Antibody variants against a Veillonellaceae nucleotidyltransferase

An arginine flanked by a glutamate and a tyrosine marks this site on a nucleotidyltransferase from Veillonellaceae, a largely acidic surface of helices and loops. The binder is an antibody Fv. All structures and binding effects here, however plausible, are computed predictions and have not been measured.

Target sequence: MKSFELFSQGLKDFSRLKKEDLSNVFVLHGIVHWFMDEFDLGQQVFRDCLEKENSEFAITLTPKELLLDAYERYLFVSESTWLAMLEDRYYPDCCEPVEEKVRRIIRFYVPAFQAMEKEIIK

Starting Fv: VH: EVQLVQSGAEVKKPGESLKISCKGSGYDFSDYTIGWVRQMPGKGLEWMGLIKLRYDRTEYSPSFQGQVTISADKSITTAYLQWSSLKASDTAMYYCARGLRRRSAAFGSWGQGTLVTVSS VL: DIVMTQTPLSSPVTLGQPASISCRSSQSSVNVAGKTFLSWLQQRPGQPPRLLIYEVSNRASGVPDRFSGSGAGTDFTLKISRVEAEDVGVYYCMQRFRYPWTFGGGTKVEIK

Co-folded model of the target and the binder:
């Protein structure tokens, strides 16, 4: 599944990005952009998986509906974590310091992406 | 204890409208789906559709699309199956069943059934 | 639509003997994280259906261990290791791989 291959490569790319100097604000913005791309890929992986299981209906689901259906079907999906990611992706707090957002990405969002990579059967 | 209690049996004439109910209790009603299943006399089970109560989306089997309306009132934890104009071929037992929230068994809880008889 | 084909249509069984019910889907099941959404239901005479088995092989709460499910791909089996009088009824397989969700035609288990 091509979406999964790209998603998995994104996690490998993050391992390199994470080794950069996290006091550098340019690196922090790079991590935020990586998160947005990786989340979009994760959404596409869910859509591709659910399309195989739910036929034509997966294509009409909103991003939130897609995550709720994925949570229903897949044990590894944390509903609260993925909904928080959805909020950060589409409704970011423009006043939040980028350091706090990166800390949240590393602590909570990266483990969720890693769980997805581990549990999806290739 | 999870319970789904359906409205009583109905005897109707062709062309009449009907709305039957399925009241859920013993769980968070809004977190699950409610599906409807038809069983015509002496026949097997047919999935009619469901309502996803978390975001109020209804899915219908193509065989029932446009033939019935599935709805719910969350304030009284009740789902509905409705016909605008009954036909004699609608004579059947109708079951509601609770669907999944998460990896729970699909249709792990069933209502007692509502017998609908449509005859002249 | 996925067609679910059950065999046999009727399974008369001597008390205490095993019964085996087959279900075949017209399309291969889709597995994500090793899960296949195939269920078995029991409908005793005059009663609503009751869930026996979900996700191919998991027994629902309160279902005796004489009931077991197995299968993969397009072929699934429900086994009753020792049929009891209370097992009389019609058994249905049900798929929820794809909408519309569909049932097999049913298999009647009865005592000889």
């Amino acid at each position: 599944m091509k979406s999964f291959e790209l998603f998995s490569q994104g996690l490998k790319d993050f391992s390199r990005l994470k080794k950069e100097d996290l006091s550098n604000v340019f690196v922090l913005h790079g991590i935020v952009h990586w998160f947005m791309d990786e989340f979009d890929l994760g959404q596409q992986v869910f859509r591709d998986c659910l399309e195989k299981e739910n036929s034509e209906f997966a294509i009409t689901l909103t991003p939130k509906e897609l995550l709720l259906d994925a949570y229903e079907r897949y044990l590894f999906v944390s509903e609260s974590t993925w909904l928080a990611m959805l909020e950060d992706r589409y409704y970011p707090d423009c006043c939040e310091p980028v350091e706090e957002k990166v800390r949240r990405i590393i602590r909570f969002y990266v483990p969720a992406f890693q769980a997805m990579e581990k549990e999806i059967i290739k | 204890e999870v319970q789904l209690v359906q409205s009583g049996a109905e005897v109707k004439k062709p062309g009449e409208s009907l709305k039957i109910s399925c009241k859920g209790s013993g769980y968070d009603f809004s977190d699950y789906t409610i599906g409807w299943v038809r069983q015509m006399p002496g026949k097997g089970l047919e999935w009619m559709g469901l309502i996803k109560l978390r975001y109020d989306r209804t899915e219908y089997s193509p065989s029932f699309q446009g033939q019935v309306t599935i709805s719910a009132d969350k304030s009284i934890t009740t789902a509905y199956l409705q016909w605008s104009s009954l036909k004699a071929s609608d004579t059947a037992m109708y079951y509601c069943a609770r669907g999944l929230r998460r990896r729970s068994a699909a249709f792990g809880s069933w209502g007692q059934g509502t017998l609908v008889t449509v005859s002249s | 639509d996925i067609v679910m084909t059950q065999t046999p249509l009727s399974s008369p069984v001597t008390l205490g003997q095993p019964a085996s019910i087959s279900c075949r889907s017209s399309q291969s099941s889709v597995n994500v994280a090793g899960k296949t959404f195939l269920s078995w239901l029991q409908q005793r005479p005059g009663q609503p259906p009751r869930l026996l088995i979900y996700e191919v092989s998991n027994r629902a709460s309160g279902v005796p261990d004489r009931f077991s499910g197995s299968g993969a791909g397009t072929d699934f089996t429900l086994k009753i290791s020792r049929v009891e009088a209370e097992d009389v009824g019609v058994y249905y397989c049900m798929q929820r791989f794809r909408y519309p969700w569909t049932f097999g035609g049913g298999t009647k288990v009865e005592i000889k």

Numbering runs sequentially along each chain, without an antibody scheme. Each mutant is compared with the reference, the best design so far, which is initially the starting Fv.

Heavy-chain Tyr55Arg weakens the modelled interaction. In CDR-H2, the tyrosine rests against target Glu65 and Leu68 and hydrogen-bonds to Asp69, whereas the arginine mutant cannot be placed reliably. A positive charge might seem to suit these acidic neighbours, but it apparently cannot replace a flat ring tipped with a hydroxyl. Tyrosine stays.

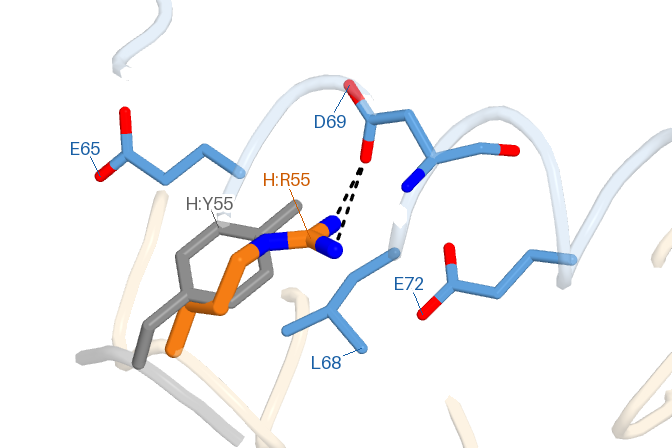
Heavy-chain Tyr55Arg, with the old side chain gray, the new one orange, and target Glu65, Leu68, Asp69 and Glu72 blue. The close-ups each come from a single predicted structure, whose polar contacts are dashed; the description keeps to bonds found in a majority of the models.

With heavy-chain Ala105Ser, the modelled interaction gets stronger. Neither residue keeps a contact with the target from this CDR-H3 position. Elsewhere, light-chain Arg98 gains packing against target Asn54, and light-chain Tyr99 leaves target Phe57. These shifts do not clearly explain the gain. The mutant becomes the reference.

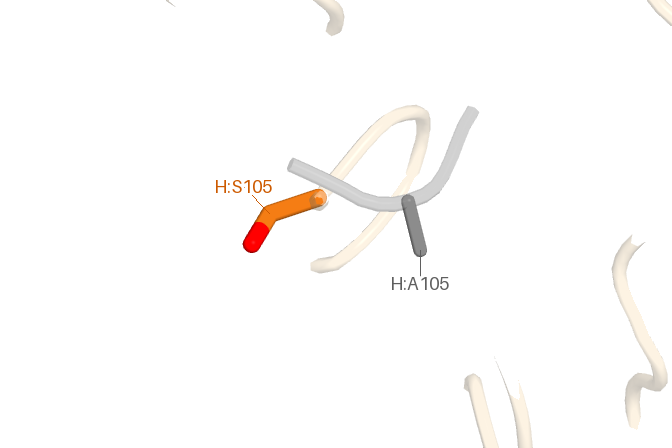
Heavy-chain Ala105Ser, with no target residue near enough to draw.

Light-chain Ser29Leu strengthens the modelled interaction and is carried forward. This CDR-L1 position has no lasting target contact before or after, while light-chain Arg98 moves its packing from target Asn54 to Glu53. The effect may be indirect, through the shape of the loop.

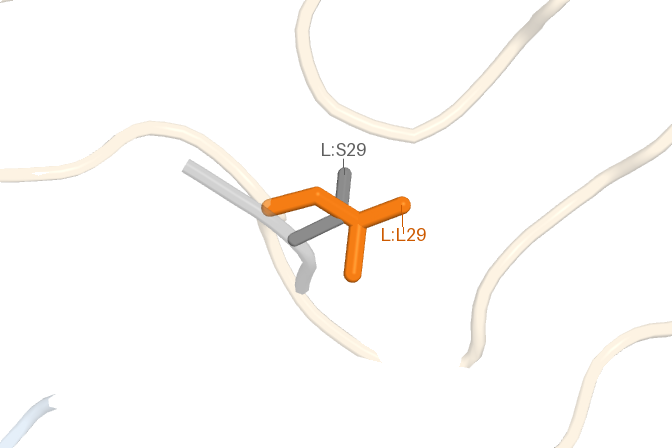
Light-chain Ser29Leu, with no target residue within drawing range.

Light-chain Arg96His leaves the modelled interaction about the same. The CDR-L3 arginine hydrogen-bonds through its backbone to target Arg73, but also brings a positive charge close to that residue's own. Histidine only grazes target Arg73, so relief from repulsion may offset the lost bond. The reference keeps arginine.

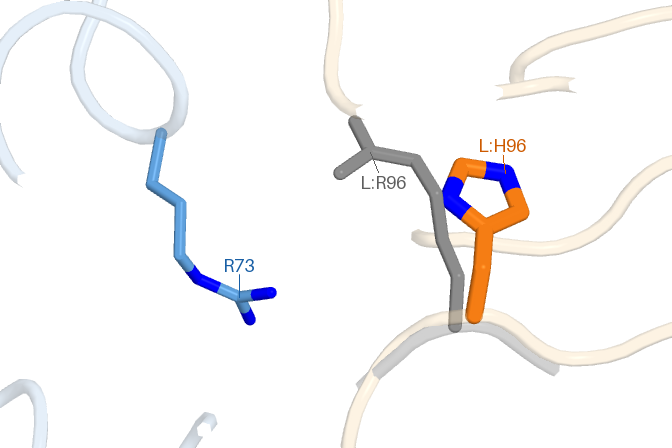
Light-chain Arg96His beside target Arg73.

Heavy-chain Arg103Trp makes the modelled interaction much weaker. The CDR-H3 arginine only brushes target Leu75, yet the tryptophan mutant has no dependable binding arrangement. So light a contact does not explain the loss, though a rigid, bulky indole may not fit where a flexible, charged side chain does. The mutation is dropped.

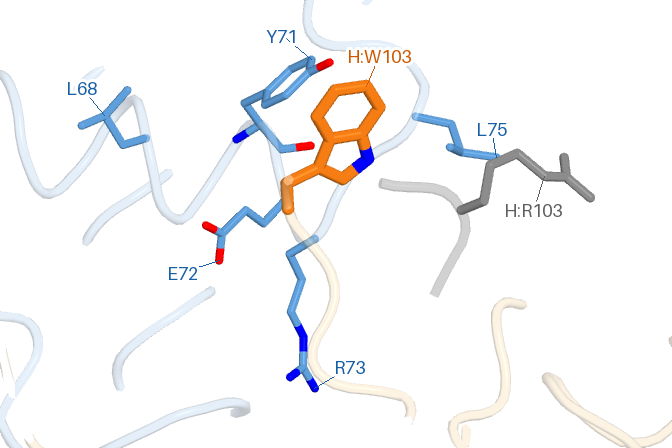
Heavy-chain Arg103Trp laid onto the reference pose, near target Leu68, Tyr71, Glu72, Arg73 and Leu75.

For light-chain Arg98Asp, the modelled interaction is far weaker. In CDR-L3, the arginine hydrogen-bonds to the backbone of target Glu51 and Lys52 and lies against Glu53. With aspartate, the position of the Fv is uncertain. This short side chain cannot donate those bonds and would bring negative charge to an acidic stretch, both plausible costs. Arginine is retained.

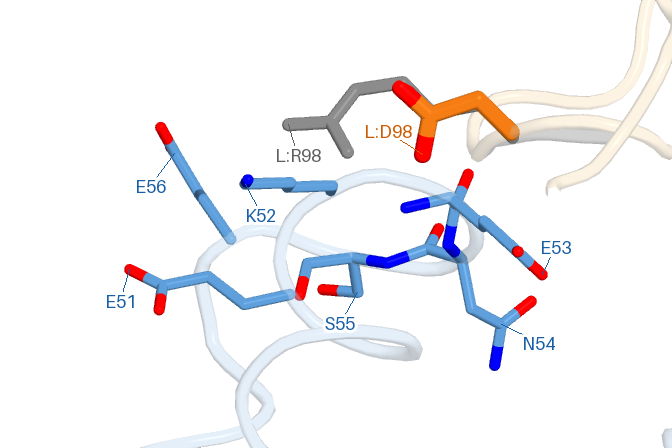
Light-chain Arg98Asp laid onto the reference pose, alongside target Glu51 through Glu56.

Heavy-chain Arg54His gives a weaker modelled interaction and is set aside. Both residues pack against target Leu68 from CDR-H2, but only arginine forms a salt bridge with target Glu79. Histidine is shorter and mostly uncharged, so the missing bridge is the likely cause.

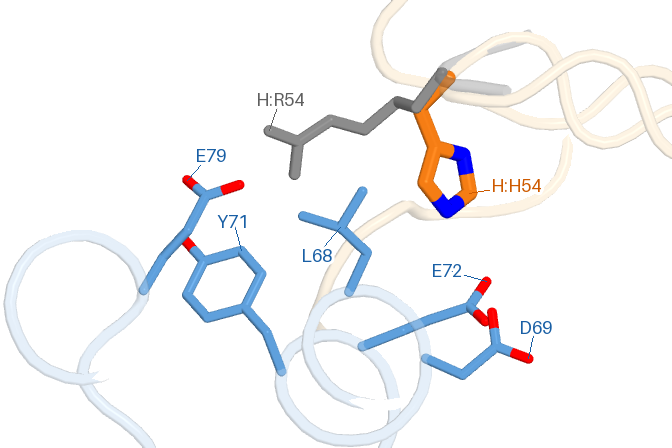
Heavy-chain Arg54His with target Leu68, Asp69, Tyr71, Glu72 and Glu79.

Heavy-chain Arg101Asp and Arg102Thr together strengthen the modelled interaction. Beforehand, Arg101 in CDR-H3 forms a salt bridge with target Glu79. Its neighbour Arg102 hydrogen-bonds to the backbone of target Tyr71, Tyr74, Leu75 and Val77 and packs against Tyr71 and Leu75. Neither replacement holds a target contact. Also lost are the contacts of heavy-chain Arg54 with target Leu68, heavy-chain Arg57 with target Thr60, and light-chain Asn31 with target Glu53.

However, heavy-chain Arg103 now lies against target Tyr71 and bonds to the backbone of Tyr71 and Tyr74. Thinning a crowded run of arginines may let the remaining one settle into this site, although neither mutation can be credited alone. Both enter the reference.

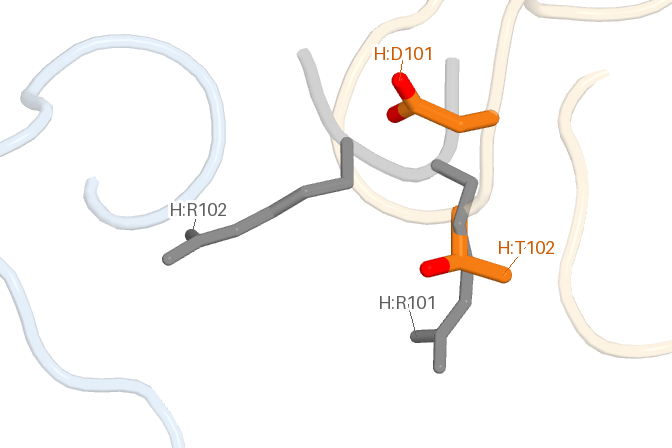
Heavy-chain Arg101Asp and Arg102Thr, with the old binder laid onto the new pose and no target residue close enough to draw.

After light-chain Val32Thr, the modelled interaction weakens sharply. The CDR-L1 valine nestles among target Cys49, Glu53, Tyr74 and Ile120, while its backbone hydrogen-bonds to target Glu53 and to the backbone of Ile121. The threonine mutant yields no trustworthy complex. Threonine is nearly the same size but swaps a methyl for a hydroxyl, which suggests that this pocket tolerates polarity poorly. Valine stays.

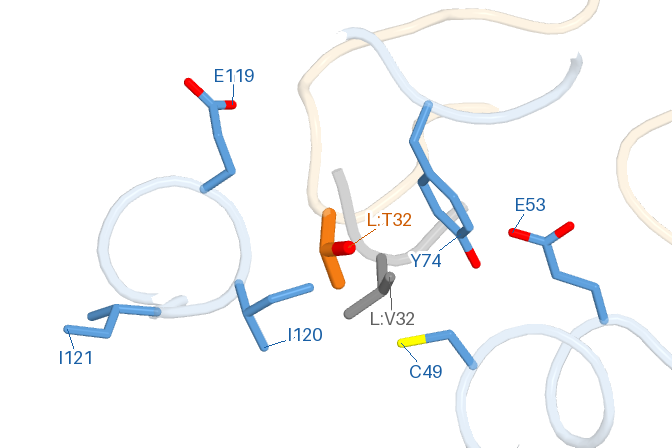
Light-chain Val32Thr among target Cys49, Glu53, Tyr74, Glu119, Ile120 and Ile121.

Light-chain Phe97Glu greatly weakens the modelled interaction and is not kept. The backbone bond from this CDR-L3 position to target Arg73 survives, but the ring lying against target Glu53 gives way to a carboxylate that probably repels it. Heavy-chain Tyr55 loses its hydrogen bond to target Asp69, and heavy-chain Ser105 loses those it makes to target Glu72 in the current reference. New contacts from heavy-chain Glu59, heavy-chain Thr102 and light-chain Lys35, to target Phe57, Tyr71 and Leu75 respectively, evidently do not compensate.

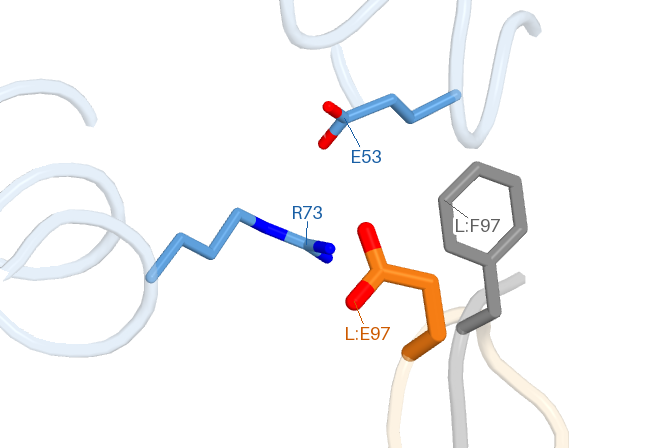
Light-chain Phe97Glu with target Glu53 and Arg73.

With light-chain Arg98Gln, the modelled interaction becomes much weaker. Glutamine still packs against target Glu53 but lacks the arginine's hydrogen bonds to the backbone of Glu51, Lys52 and Glu53. Light-chain Asn31 gains packing against target Glu53 as light-chain Val32 loses it, and light-chain Tyr99 leaves target Ser55. Since a neutral residue fares badly here, as aspartate does, the arginine's reach, charge and hydrogen-bond donors seem to matter. The reference is unchanged.

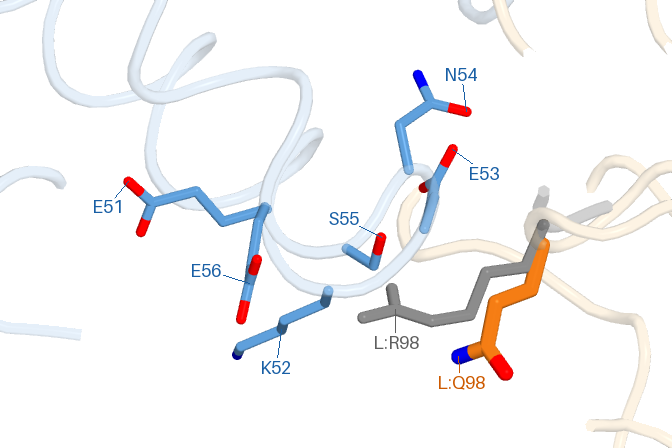
Light-chain Arg98Gln alongside target Glu51 through Glu56.

Pairing heavy-chain Asp56Ser with heavy-chain Asp101Ser makes the modelled interaction far weaker. Neither aspartate, in CDR-H2 and CDR-H3 respectively, touches the target consistently, yet the mutant cannot be positioned with confidence. The contacts offer no explanation. One or both acids might help organize these arginine-rich loops, and both are retained.

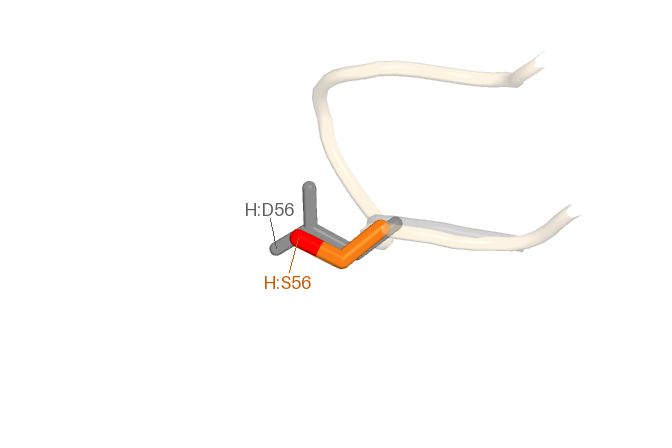
Heavy-chain Asp56Ser laid onto the reference pose, with no target residue near enough to show.

Light-chain Asn31Tyr combined with light-chain Phe97Glu produces a much weaker modelled interaction. In the reference, the CDR-L1 asparagine bonds to the backbone of target Arg73 and rests against Tyr74, while the phenylalanine lies against target Glu53. No reliable arrangement emerges for the mutant. Phe97Glu is already very damaging alone, so the tyrosine fails to rescue it, but its own effect is unknown. Neither mutation is kept.

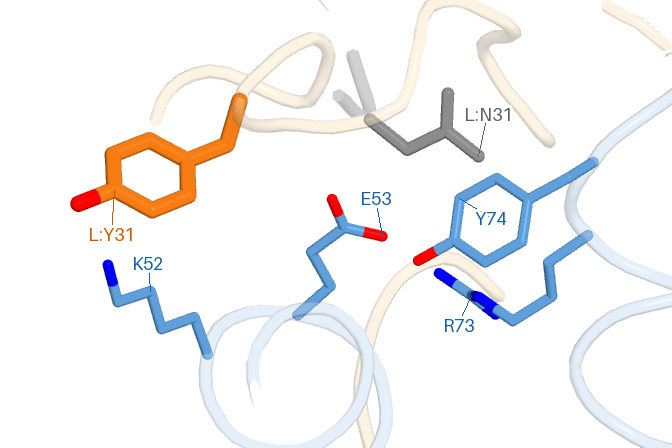
Light-chain Asn31Tyr laid onto the reference pose, near target Lys52, Glu53, Arg73 and Tyr74.

When heavy-chain Ser105Gly accompanies light-chain Val32Leu, the modelled interaction gets far weaker. Glycine loses the serine's side-chain and backbone hydrogen bonds to target Glu72. Leucine gives up the valine's close packing and backbone bonds, and merely skims target Cys49, Glu53, Tyr74, Glu119, Ile120 and Lys122. Glycine may loosen CDR-H3 and leucine may be too large for the pocket, but their effects cannot be separated. The reference stands.

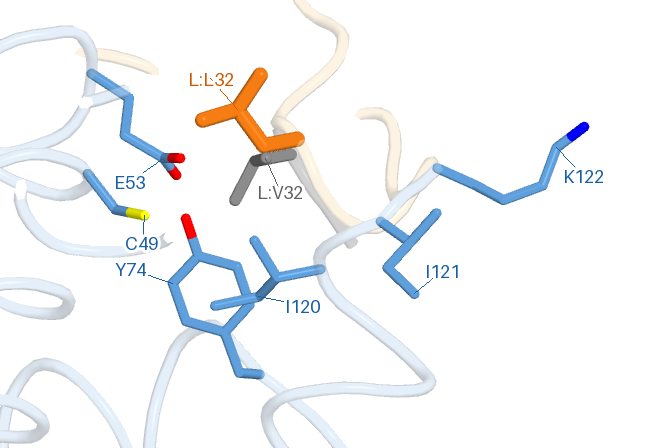
Light-chain Val32Leu among target Cys49, Glu53, Tyr74, Ile120, Ile121 and Lys122.

The best design overall carries heavy-chain Arg101Asp, Arg102Thr and Ala105Ser with light-chain Ser29Leu. Its modelled interaction is far stronger than that of the starting Fv, and its interface is predicted with confidence.

Final Fv: VH: EVQLVQSGAEVKKPGESLKISCKGSGYDFSDYTIGWVRQMPGKGLEWMGLIKLRYDRTEYSPSFQGQVTISADKSITTAYLQWSSLKASDTAMYYCARGLDTRSSAFGSWGQGTLVTVSS VL: DIVMTQTPLSSPVTLGQPASISCRSSQSLVNVAGKTFLSWLQQRPGQPPRLLIYEVSNRASGVPDRFSGSGAGTDFTLKISRVEAEDVGVYYCMQRFRYPWTFGGGTKVEIK

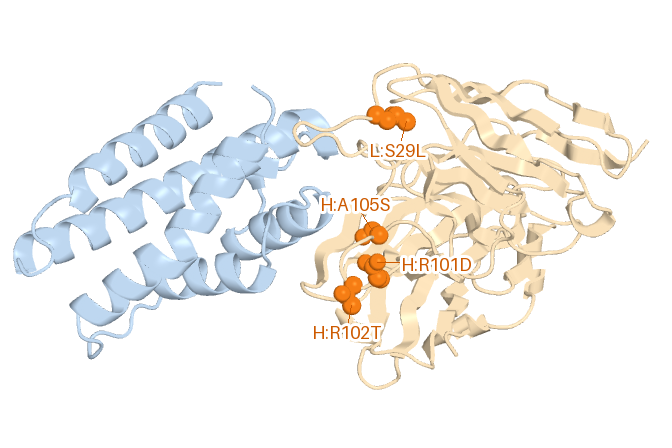
The whole final complex, with the target pale blue, the binder pale orange, and side chains that differ from the start as orange spheres.

On the heavy chain, the predictions favor positive side chains that reach specific target acids: Arg54 for target Glu79, and Lys52, which is not varied here, for target Asp69 and Glu72. They favor tyrosine at heavy-chain position 55, lying against target Glu65 and Leu68 and bonding to Asp69. In CDR-H3, the preferred arrangement has Asp101 and Thr102 beside Arg103, which bonds to the backbone of target Tyr71, Tyr74 and Leu75. The small hydroxyl side chain of heavy-chain Ser105 engages target Glu72.

On the light chain, the predictions favor a compact, nonpolar Val32 in the pocket formed by target Cys49, Glu53, Tyr74 and Ile120. They also favor an aromatic residue at light-chain position 97 against target Glu53, and arginine at position 98 for the target backbone from Glu51 to Glu53. Light-chain Leu29 is preferred to serine despite making no steady contact, while position 96, near target Arg73, accepts arginine or histidine in the background tested.

The predictions argue against acids at light-chain positions 97 and 98, a polar or possibly larger side chain at light-chain position 32, a bulky ring at heavy-chain position 103, and removing heavy-chain Asp56 and Asp101 together. Acidic as this site is, they reward well-placed positive charge over simply having more of it.